# Mutating a nanobody against an mRNA interferase

The target is an mRNA interferase from Syntrophomonadaceae, possibly a single domain of it.

Target sequence: MVINQGDIYWYTFPTPEGSQPMGRRPVVVVQNNICNQSRVNTVIICPLTTNLRLAIAPGNILLETGEANIPKQSVINVSQVQSIDKSSLGEYIGSLSMARIYELIKGLQMWLIPKEPVKE

Starting nanobody, numbered sequentially along the chain: EVQLLESGGGLVQPGGSLRLSCAASGRTFGIYRMGWFRQAPGKGREFVATISKDGDITYYGDSVKGRFTISRDNSKNTAYLQMNSLRAEDTAVYYCAASSTVRDPSGRLEFKLYWGQGTQVTVSS

Backbone model:
């Protein structure tokens, strides 16, 4: 199995604790291809959801109906980025374009770049 | 905290246009991702559009894509929704929304959503 950045797979999340995602959901590989081609057994992913209320959340990305073989508009929830075993990836769904991969990485950077929240 | 006040709603004929405004009170408007949601009677709140803090990324729900345009003017602390080619099914209360990352009282980071009061849009012949 060749895993590329921007690939979307089915993945079944284990029993959730707290606010973690649950059930069988699409996930997108955010790990770059140098890391994907390494001998590391893990891969970094973000889950997708059809809960479009999350489209307004900072950094989240909206995928269009049909994009990357996704049947409905879906949100990539970047705040739930996590590492999983490569062997746990299910069926391949599709792949993001390079333009969308850059948009996804920009969205992840909203969470990662050192910044302080506005106090109110 | 940000406070949001929508305006520009009203009665319009099918095929018509309206422009909604969402005025934000706050000196840090530029940190918020802004959006519009709508709620028709007996239905849940539906995603309409969102715009990034810098204005460079916009997303639209399938039901409005091609007809509605979200924009923002950070110098005026205002977001806009231009609604063209209006249809009866666009009849709803339209809510402005803003999102930002905040710390809760325990020090954890969380997303915070702020909602306006809503403005009624009625599309009727």
């Amino acid at each position: 199995m060749v895993i590329n950045q921007g690939d979307i797979y089915w993945y079944t999340f284990p029993t959730p604790e707290g606010s973690q995602p649950m059930g069988r959901r699409p996930v997108v590989v955010v790990q770059n291809n140098i890391c994907n081609q390494s001998r590391v057994n893990t891969v970094i992913i973000c889950p997708l959801t059809t809960n479009l209320r999350l489209a307004i959340a900072p950094g989240n990305i909206l995928l269009e109906t049909g994009e990357a073989n996704i049947p409905k508009q879906s949100v990539i929830n970047v705040s739930q980025v996590q590492s999983i075993d490569k062997s746990s990836l299910g069926e391949y769904i599709g792949s993001l374009s390079m333009a969308r991969i850059y948009e996804l990485i920009k969205g992840l950077q909203m969470w990662l770049i050192p910044k302080e929240p506005v106090k109110e | 905290e940000v406070q949001l006040l929508e305006s520009g709603g009203g009665l319009v004929q099918p095929g018509g246009s309206l422009r909604l405004s969402c005025a934000a009170s706050g000196r840090t408007f530029g940190i918020y991702r802004m959006g519009w949601f709508r709620q028709a009677p007996g239905k849940g709140r539906e995603f309409v559009a969102t715009i990034s803090k810098d204005g460079d990324i916009t997303y639209y729900g399938d039901s409005v894509k091609g007809r509605f345009t979200i924009s923002r003017d950070n110098s005026k602390n205002t977001a806009y929704l231009q609604m063209n080619s209006l249809r009866a099914e666009d009849t709803a209360v339209y809510y402005c929304a803003a999102s930002s990352t905040v710390r809760d009282p325990s020090g954890r980071l969380e997303f915070k959503l702020y909602w306006g009061q809503g403005t009624q849009v009625t599309v009727s012949s």

All structures and binding outcomes here are computational predictions, and none has been measured.

1. With the binder carrying Lys112→Tyr, its predicted affinity fell steeply from that of the starting design, the first parent. This CDR3 lysine had no steady contact with the target, yet the variant could not be placed with confidence. The contacts leave the loss unexplained, and the mutation was dropped.

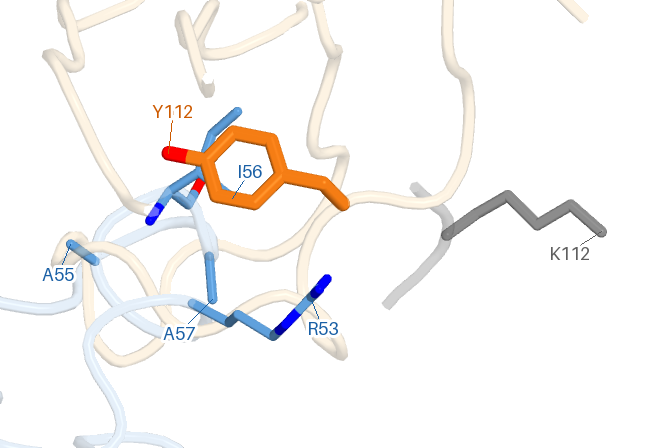
Lys112→Tyr laid onto the parent's pose near target Arg53, Ile56 and Ala57, with the old side chain in gray, the new one in orange and target residues in blue. Throughout, dashed lines are the polar contacts of just the one model drawn; a bond that most other predictions lack is treated as absent in the text.

2. After Tyr59→Arg/Phe111→Ser, the binder was predicted to bind more loosely. Tyr59, in CDR2, had rested against target Ile61, Leu62 and Glu103 and hydrogen-bonded to that glutamate. Arginine reached Leu62 and formed a salt bridge with Glu103, but gave up Ile61 and brought its positive charge near target Arg100. In CDR3, the small Ser111 kept target Pro58 but lost Ala57. Binder Asp56 also lost its salt bridge to target Lys106. Either mutation could have done the harm, and neither was kept.

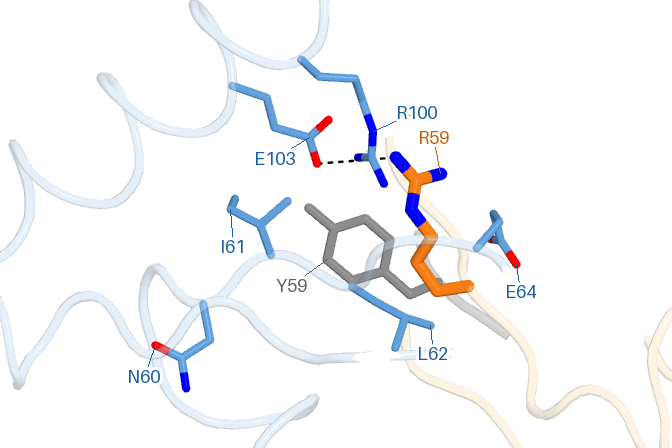
Tyr59→Arg among target Ile61, Leu62, Arg100 and Glu103.

3. Given Ile31→Asn/Tyr59→Lys, the binder was expected to bind much worse, and no reliable pose emerged. Ile31, in CDR1, had made a nonpolar contact with target Val118, for which asparagine is poorly suited. Lysine could in principle pair with target Glu103, but it lacks a flat ring to lay against Ile61 and Leu62. The two effects could not be separated, and the parent stayed.

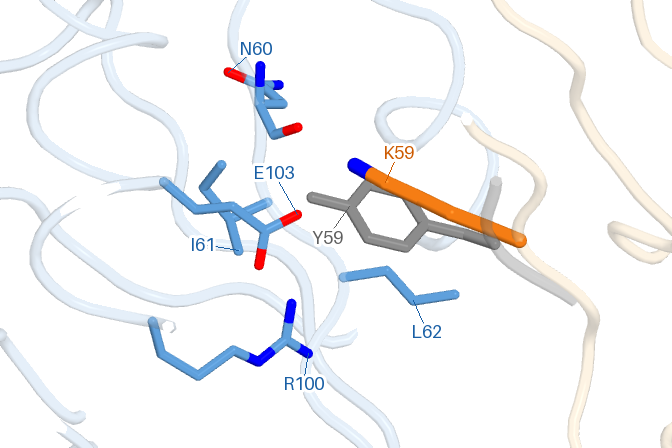
Tyr59→Lys beside target Ile61, Leu62, Arg100 and Glu103.

4. With Pro105→Ser/Phe111→Leu, the predicted affinity rose. Both positions are in CDR3. Residue 105 had no steady target contact before or after, and Leu111 lay against target Ala57 and Pro58 just as phenylalanine had. Binder Thr50 and Leu113 actually eased off target Ile56, so the contacts offer no clear reason for the gain. Leucine may have fitted the target loop better, or removing the proline may have let CDR3 relax. The pair was carried forward as the new parent.

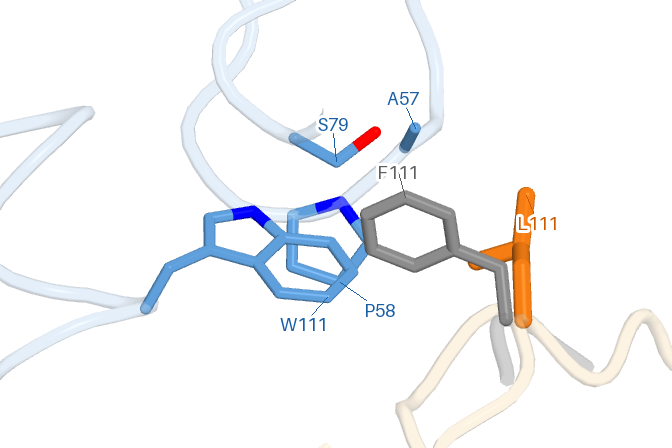
Phe111→Leu with target Ala57, Pro58, Ser79 and Trp111.

5. After Tyr59→Val, predicted binding was far looser, with no dependable pose. This time the change at binder position 59 came alone. Valine is hydrophobic, but it is short and has no hydroxyl, so it probably could neither cover target Ile61 and Leu62 nor bond to Glu103. The parent kept its tyrosine.

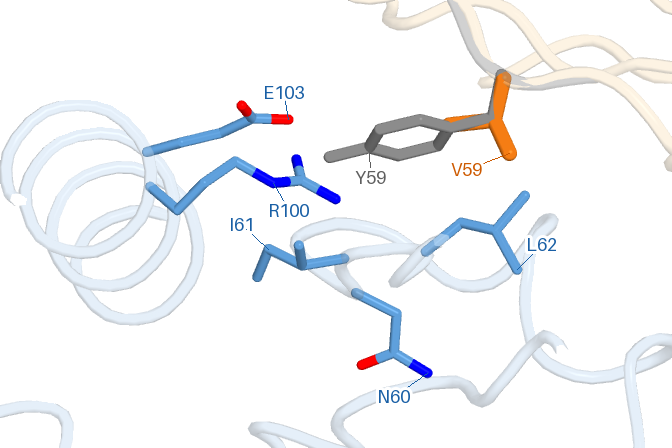
Tyr59→Val laid onto the parent's pose near target Ile61, Leu62 and Glu103.

6. When the binder was given Ser99→Ala/Glu110→Val, it was expected to bind about as well as the parent. Ser99, in CDR3, had touched target Ile56 and hydrogen-bonded to its backbone. Alanine kept the touch without the bond, while binder residue 110 made no steady contact in either form. Unless the mutations offset each other, that hydrogen bond seems to have been worth little. Neither was adopted.

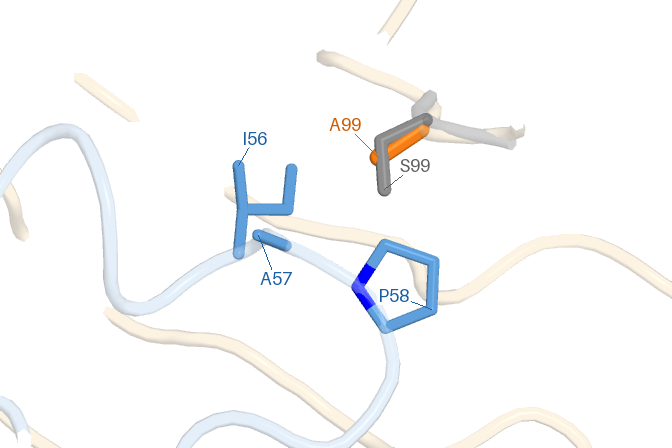
Ser99→Ala next to target Ile56, Ala57 and Pro58.

7. Carrying Arg33→Met/Thr101→Arg, the binder dropped sharply in predicted affinity and had no trustworthy pose. Arg33, in CDR1, had hydrogen-bonded to the backbone of target Ala55, Ala57 and Asn60 while leaning on Ile56 and Ala57. Methionine can supply nonpolar bulk but cannot donate those bonds, which makes it a likely culprit. However, the CDR3 mutation also put a long, charged side chain where threonine had met target Trp111. Both were discarded.

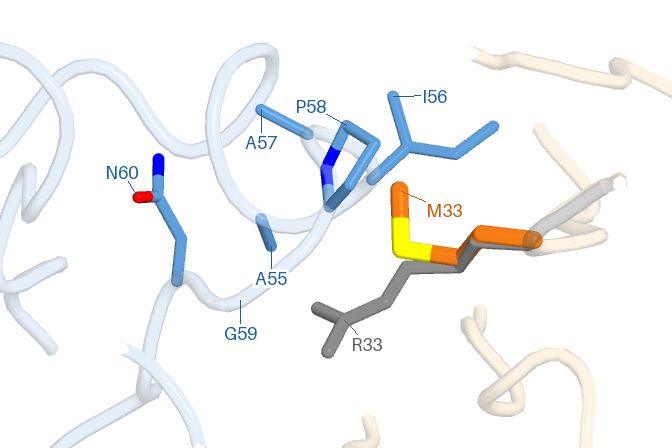
Arg33→Met laid onto the parent's pose along the target stretch from Ala55 to Asn60.

8. After Asp56→Asn/Ile57→Asn, the binder was modelled as binding far more loosely. In CDR2, Asp56 had formed a salt bridge with Lys106 on a target helix, and the neutral asparagine made no steady contact. Binder Ile57 had only grazed target Glu103 and Lys106, and its replacement grazed just Glu103. Framework Phe47 picked up target Leu62, evidently without making up the difference. The lost charge pair is the simplest explanation, though it was not tested alone, and the parent stood.

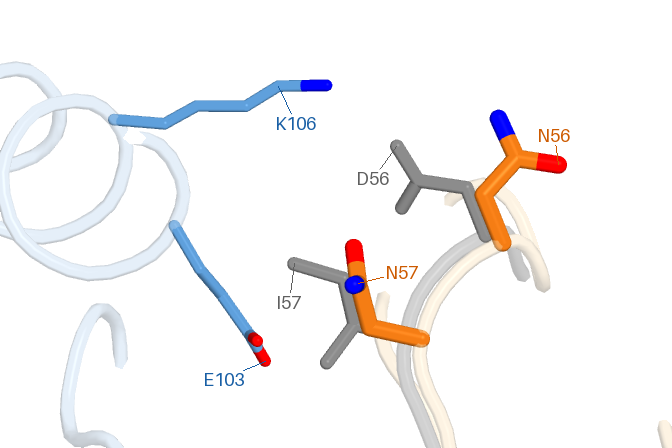
Asp56→Asn/Ile57→Asn facing target Glu103 and Lys106.

9. Given Thr50→Ile, the binder was predicted to bind much worse. Locally, the larger CDR2 side chain settled against target Ala55 and Ile56, which threonine had only brushed, and binder Phe47, Ala97 and Ser99 gained contacts too. Farther away, binder Asp56 lost its salt bridge to target Lys106, and binder Ile31 left target Val118. The extra bulk may have shifted the whole nanobody, a reminder that more packing at one spot can cost contacts elsewhere. Threonine was retained.

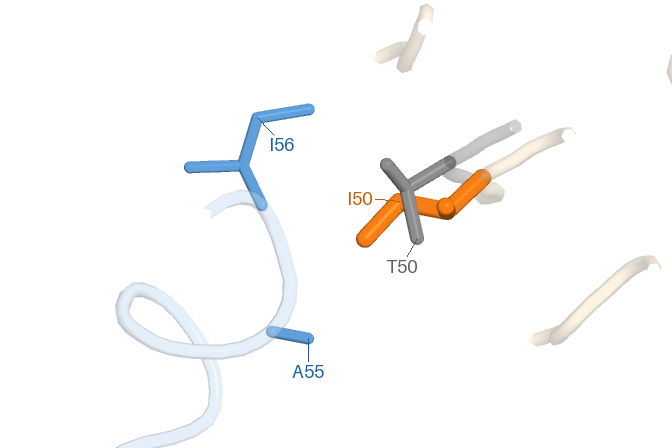
Thr50→Ile against target Ala55 and Ile56.

10. With Tyr59→Ile/Ser100→Met, the computed affinity fell a long way, and the binder's placement became uncertain. Like valine, isoleucine offers neither a ring for target Ile61 and Leu62 nor a hydroxyl for Glu103. Ser100, in CDR3, had been only in light contact with target Pro58, and methionine's share of the loss is unknown. The parent was unchanged.

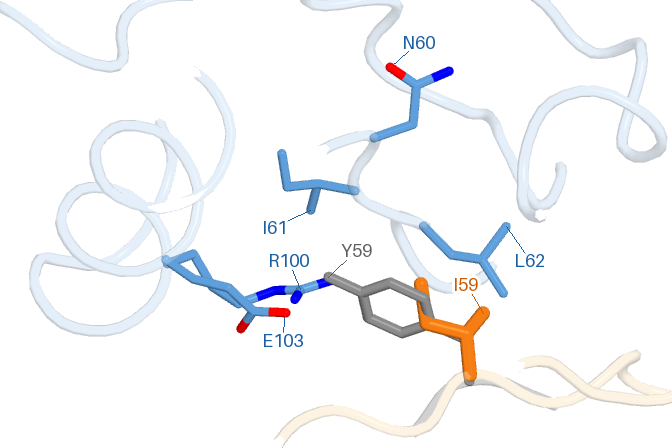
Tyr59→Ile laid onto the parent's pose near target Ile61, Leu62 and Glu103.

11. After Thr101→Ala, predicted binding was much as before. Alanine still rested on target Trp111, and binder Leu109 joined it there, while binder Tyr114 lost a hydrogen bond to target Glu120. A methyl group appears to be enough at this CDR3 position, but with no clear gain the mutation was not carried forward.

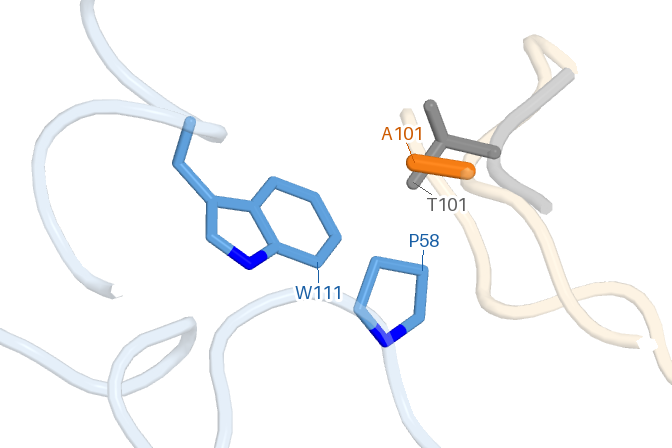
Thr101→Ala near target Pro58 and Trp111.

12. Given Thr50→Pro/Thr101→Leu, the binder was expected to bind far worse, and no convincing pose was found. Thr50 had sat lightly against target Ala55 and Ile56. Proline removes a backbone hydrogen-bond donor and could have distorted the strand at the base of CDR2. Leucine suits target Trp111 chemically but might have been too large for the space that threonine and alanine had occupied. Either could explain the result, and both were dropped.

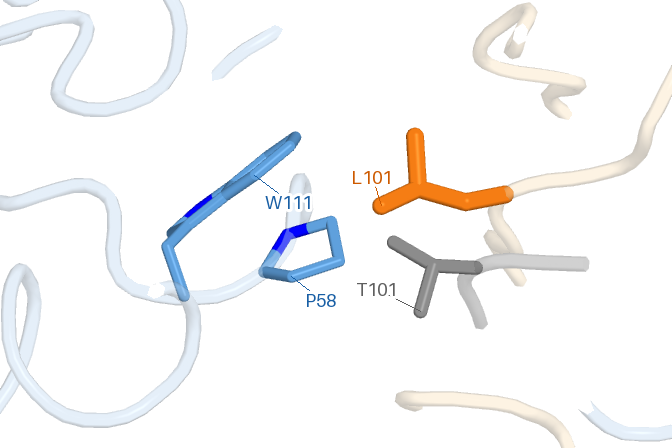
Thr101→Leu near target Pro58 and Trp111.

13. With the binder carrying Tyr59→Phe/Ala97→Met, its predicted affinity plunged and its pose was unresolved. Phenylalanine preserves the ring that lay on target Ile61 and Leu62 but lacks the hydroxyl that bonded to Glu103. Meanwhile, methionine added bulk at the start of CDR3, where alanine had just skimmed target Ile56. This trial could not distinguish a missing bond from crowding, and the parent remained.

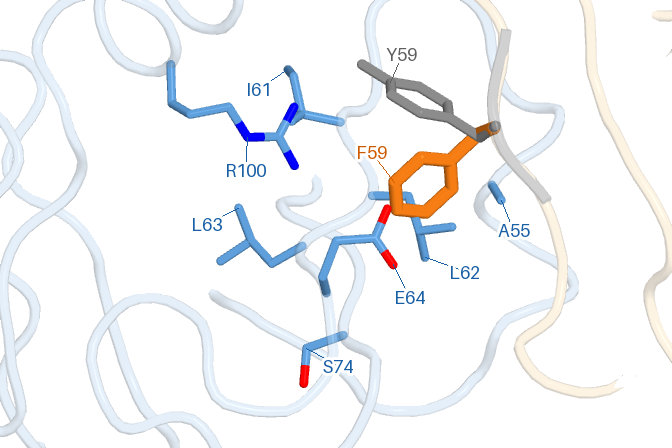
Tyr59→Phe laid onto the parent's pose near target Ile61, Leu62, Leu63 and Glu64.

14. After Ser99→Tyr, the binder was predicted to bind tighter. The CDR3 serine's hydrogen bond to the backbone of target Ile56 disappeared, but tyrosine spread across Ile56, Ala57 and Pro58. Binder Thr50 and Leu113 closed back onto Ile56, and binder Tyr32 met target Met110. Binder Ile31 left target Val118, and binder Lys53 moved away from the like charge of target Lys115. Tyr59 stopped packing against target Glu103 but kept its hydrogen bond. Since alanine at position 99 had made little difference in trial 6, the gain probably came from a broad ring covering this nonpolar patch. This variant became the parent.

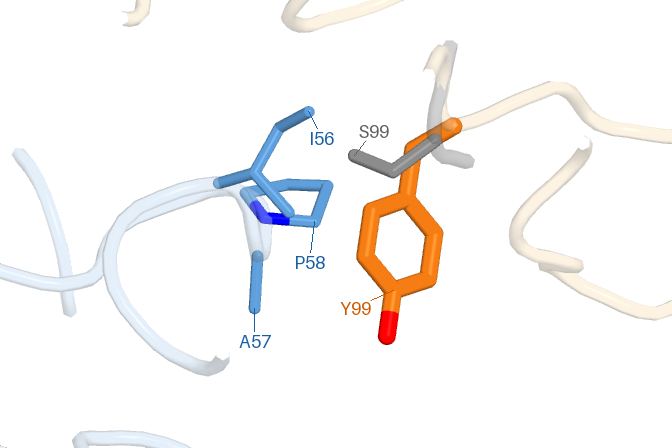
Ser99→Tyr beside target Ile56, Ala57 and Pro58.

15. When given Tyr59→Phe/Leu113→Phe, the binder was expected to bind much worse than its new parent, and it could not be positioned reliably. The hydroxyl that reached target Glu103 was again missing. Leu113, in CDR3, had been nestled against target Ile56, where a rigid ring may have been harder to accommodate. Neither mutation was kept.

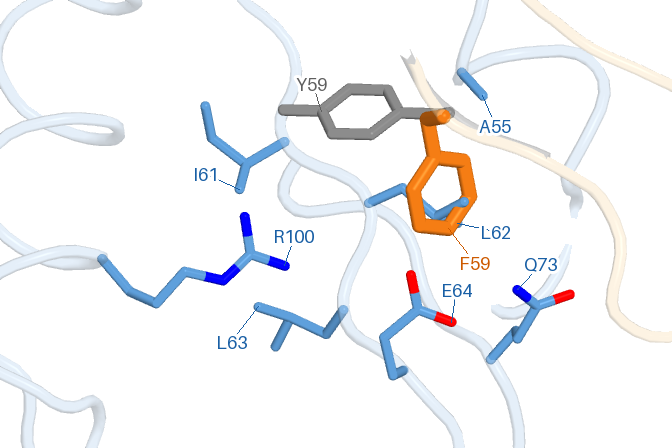
Tyr59→Phe laid onto the parent's pose near target Ile61, Leu62, Glu64 and Gln73.

16. With Tyr59→Phe/Ala98→Gly, the predicted affinity fell heavily. Here there was a pose to inspect: Phe59 kept target Leu62 but left Ile61 and Glu103, lying instead against Leu63, Glu64 and Gln73. In CDR3, Gly98 brushed target Ile56 as alanine had, while binder Thr50 lost its packing there. The shift suggests that tyrosine's hydroxyl had helped hold the ring in place. The parent stayed.

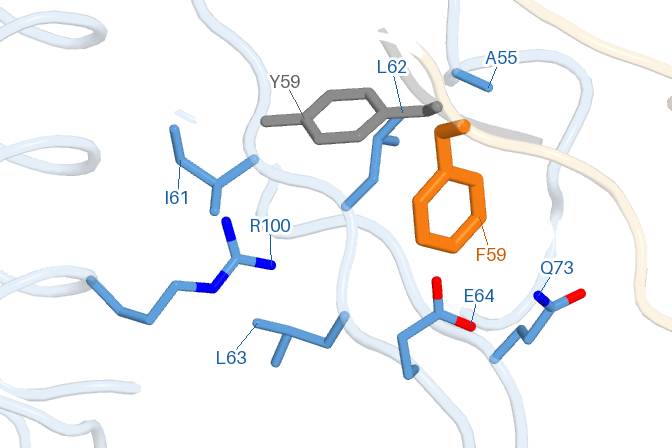
Tyr59→Phe among target Leu62, Leu63, Glu64 and Gln73.

17. After Ala98→Gly alone, the binder was predicted to bind about as before. Both residues made only glancing contact with target Ile56, and the mutation was not adopted. Because the glycine was tolerated by itself, the loss in trial 16 most likely came from Tyr59→Phe, and thus from removing a single hydroxyl.

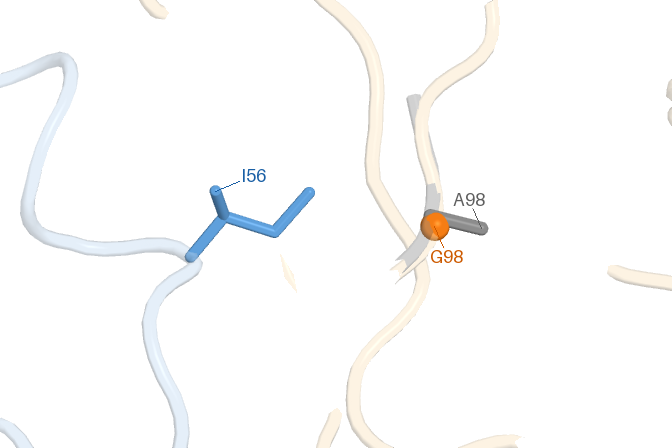
Ala98→Gly near target Ile56.

The best design was the one from trial 14, carrying Ser99→Tyr/Pro105→Ser/Phe111→Leu, all in CDR3. Its interface was modelled with confidence, and its predicted binding was far better than the starting nanobody's.

Final sequence: EVQLLESGGGLVQPGGSLRLSCAASGRTFGIYRMGWFRQAPGKGREFVATISKDGDITYYGDSVKGRFTISRDNSKNTAYLQMNSLRAEDTAVYYCAAYSTVRDSSGRLELKLYWGQGTQVTVSS

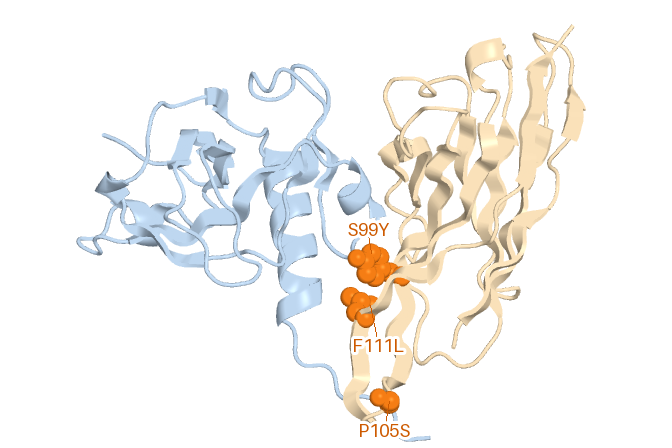
The final complex, with the target in pale blue, the binder in pale orange and the side chains that differ from the start as orange spheres.

The predictions favor a binder that covers target Ile56, Ala57 and Pro58, where a helix gives way to a loop, with well-fitted nonpolar surface. Tyrosine at binder position 99 was the clearest gain there, alongside Leu111 and Leu113, although Leu111 shares its credit with Ser105. Framework Phe37 and Phe47 cover the adjoining target helix, and Arg33 supplies hydrogen bonds to the target backbone. Arg33 looks worth keeping, but it was only replaced as part of a pair.

In CDR2, the predictions favor tyrosine at position 59, with its ring on target Ile61 and Leu62 and its hydroxyl on Glu103. Every variant that replaced it fared worse. They also favor a negative charge at binder position 56, opposite target Lys106. Framework Asp62 and Lys65 add polar contacts around target Glu64, Thr65 and Gln73, though they were never varied.

The changes to avoid, by these predictions, are removing Tyr59's ring or hydroxyl, disturbing the Asp56 salt bridge, and enlarging Thr50 to isoleucine. Small side chains were tolerated at binder positions 98 and 101, while larger ones at 97, 100, 101 and 113 appeared only in pairs that fared badly and so remain suspect. Finally, Lys112→Tyr cautions that a CDR3 residue with no steady target contact may still be costly to change.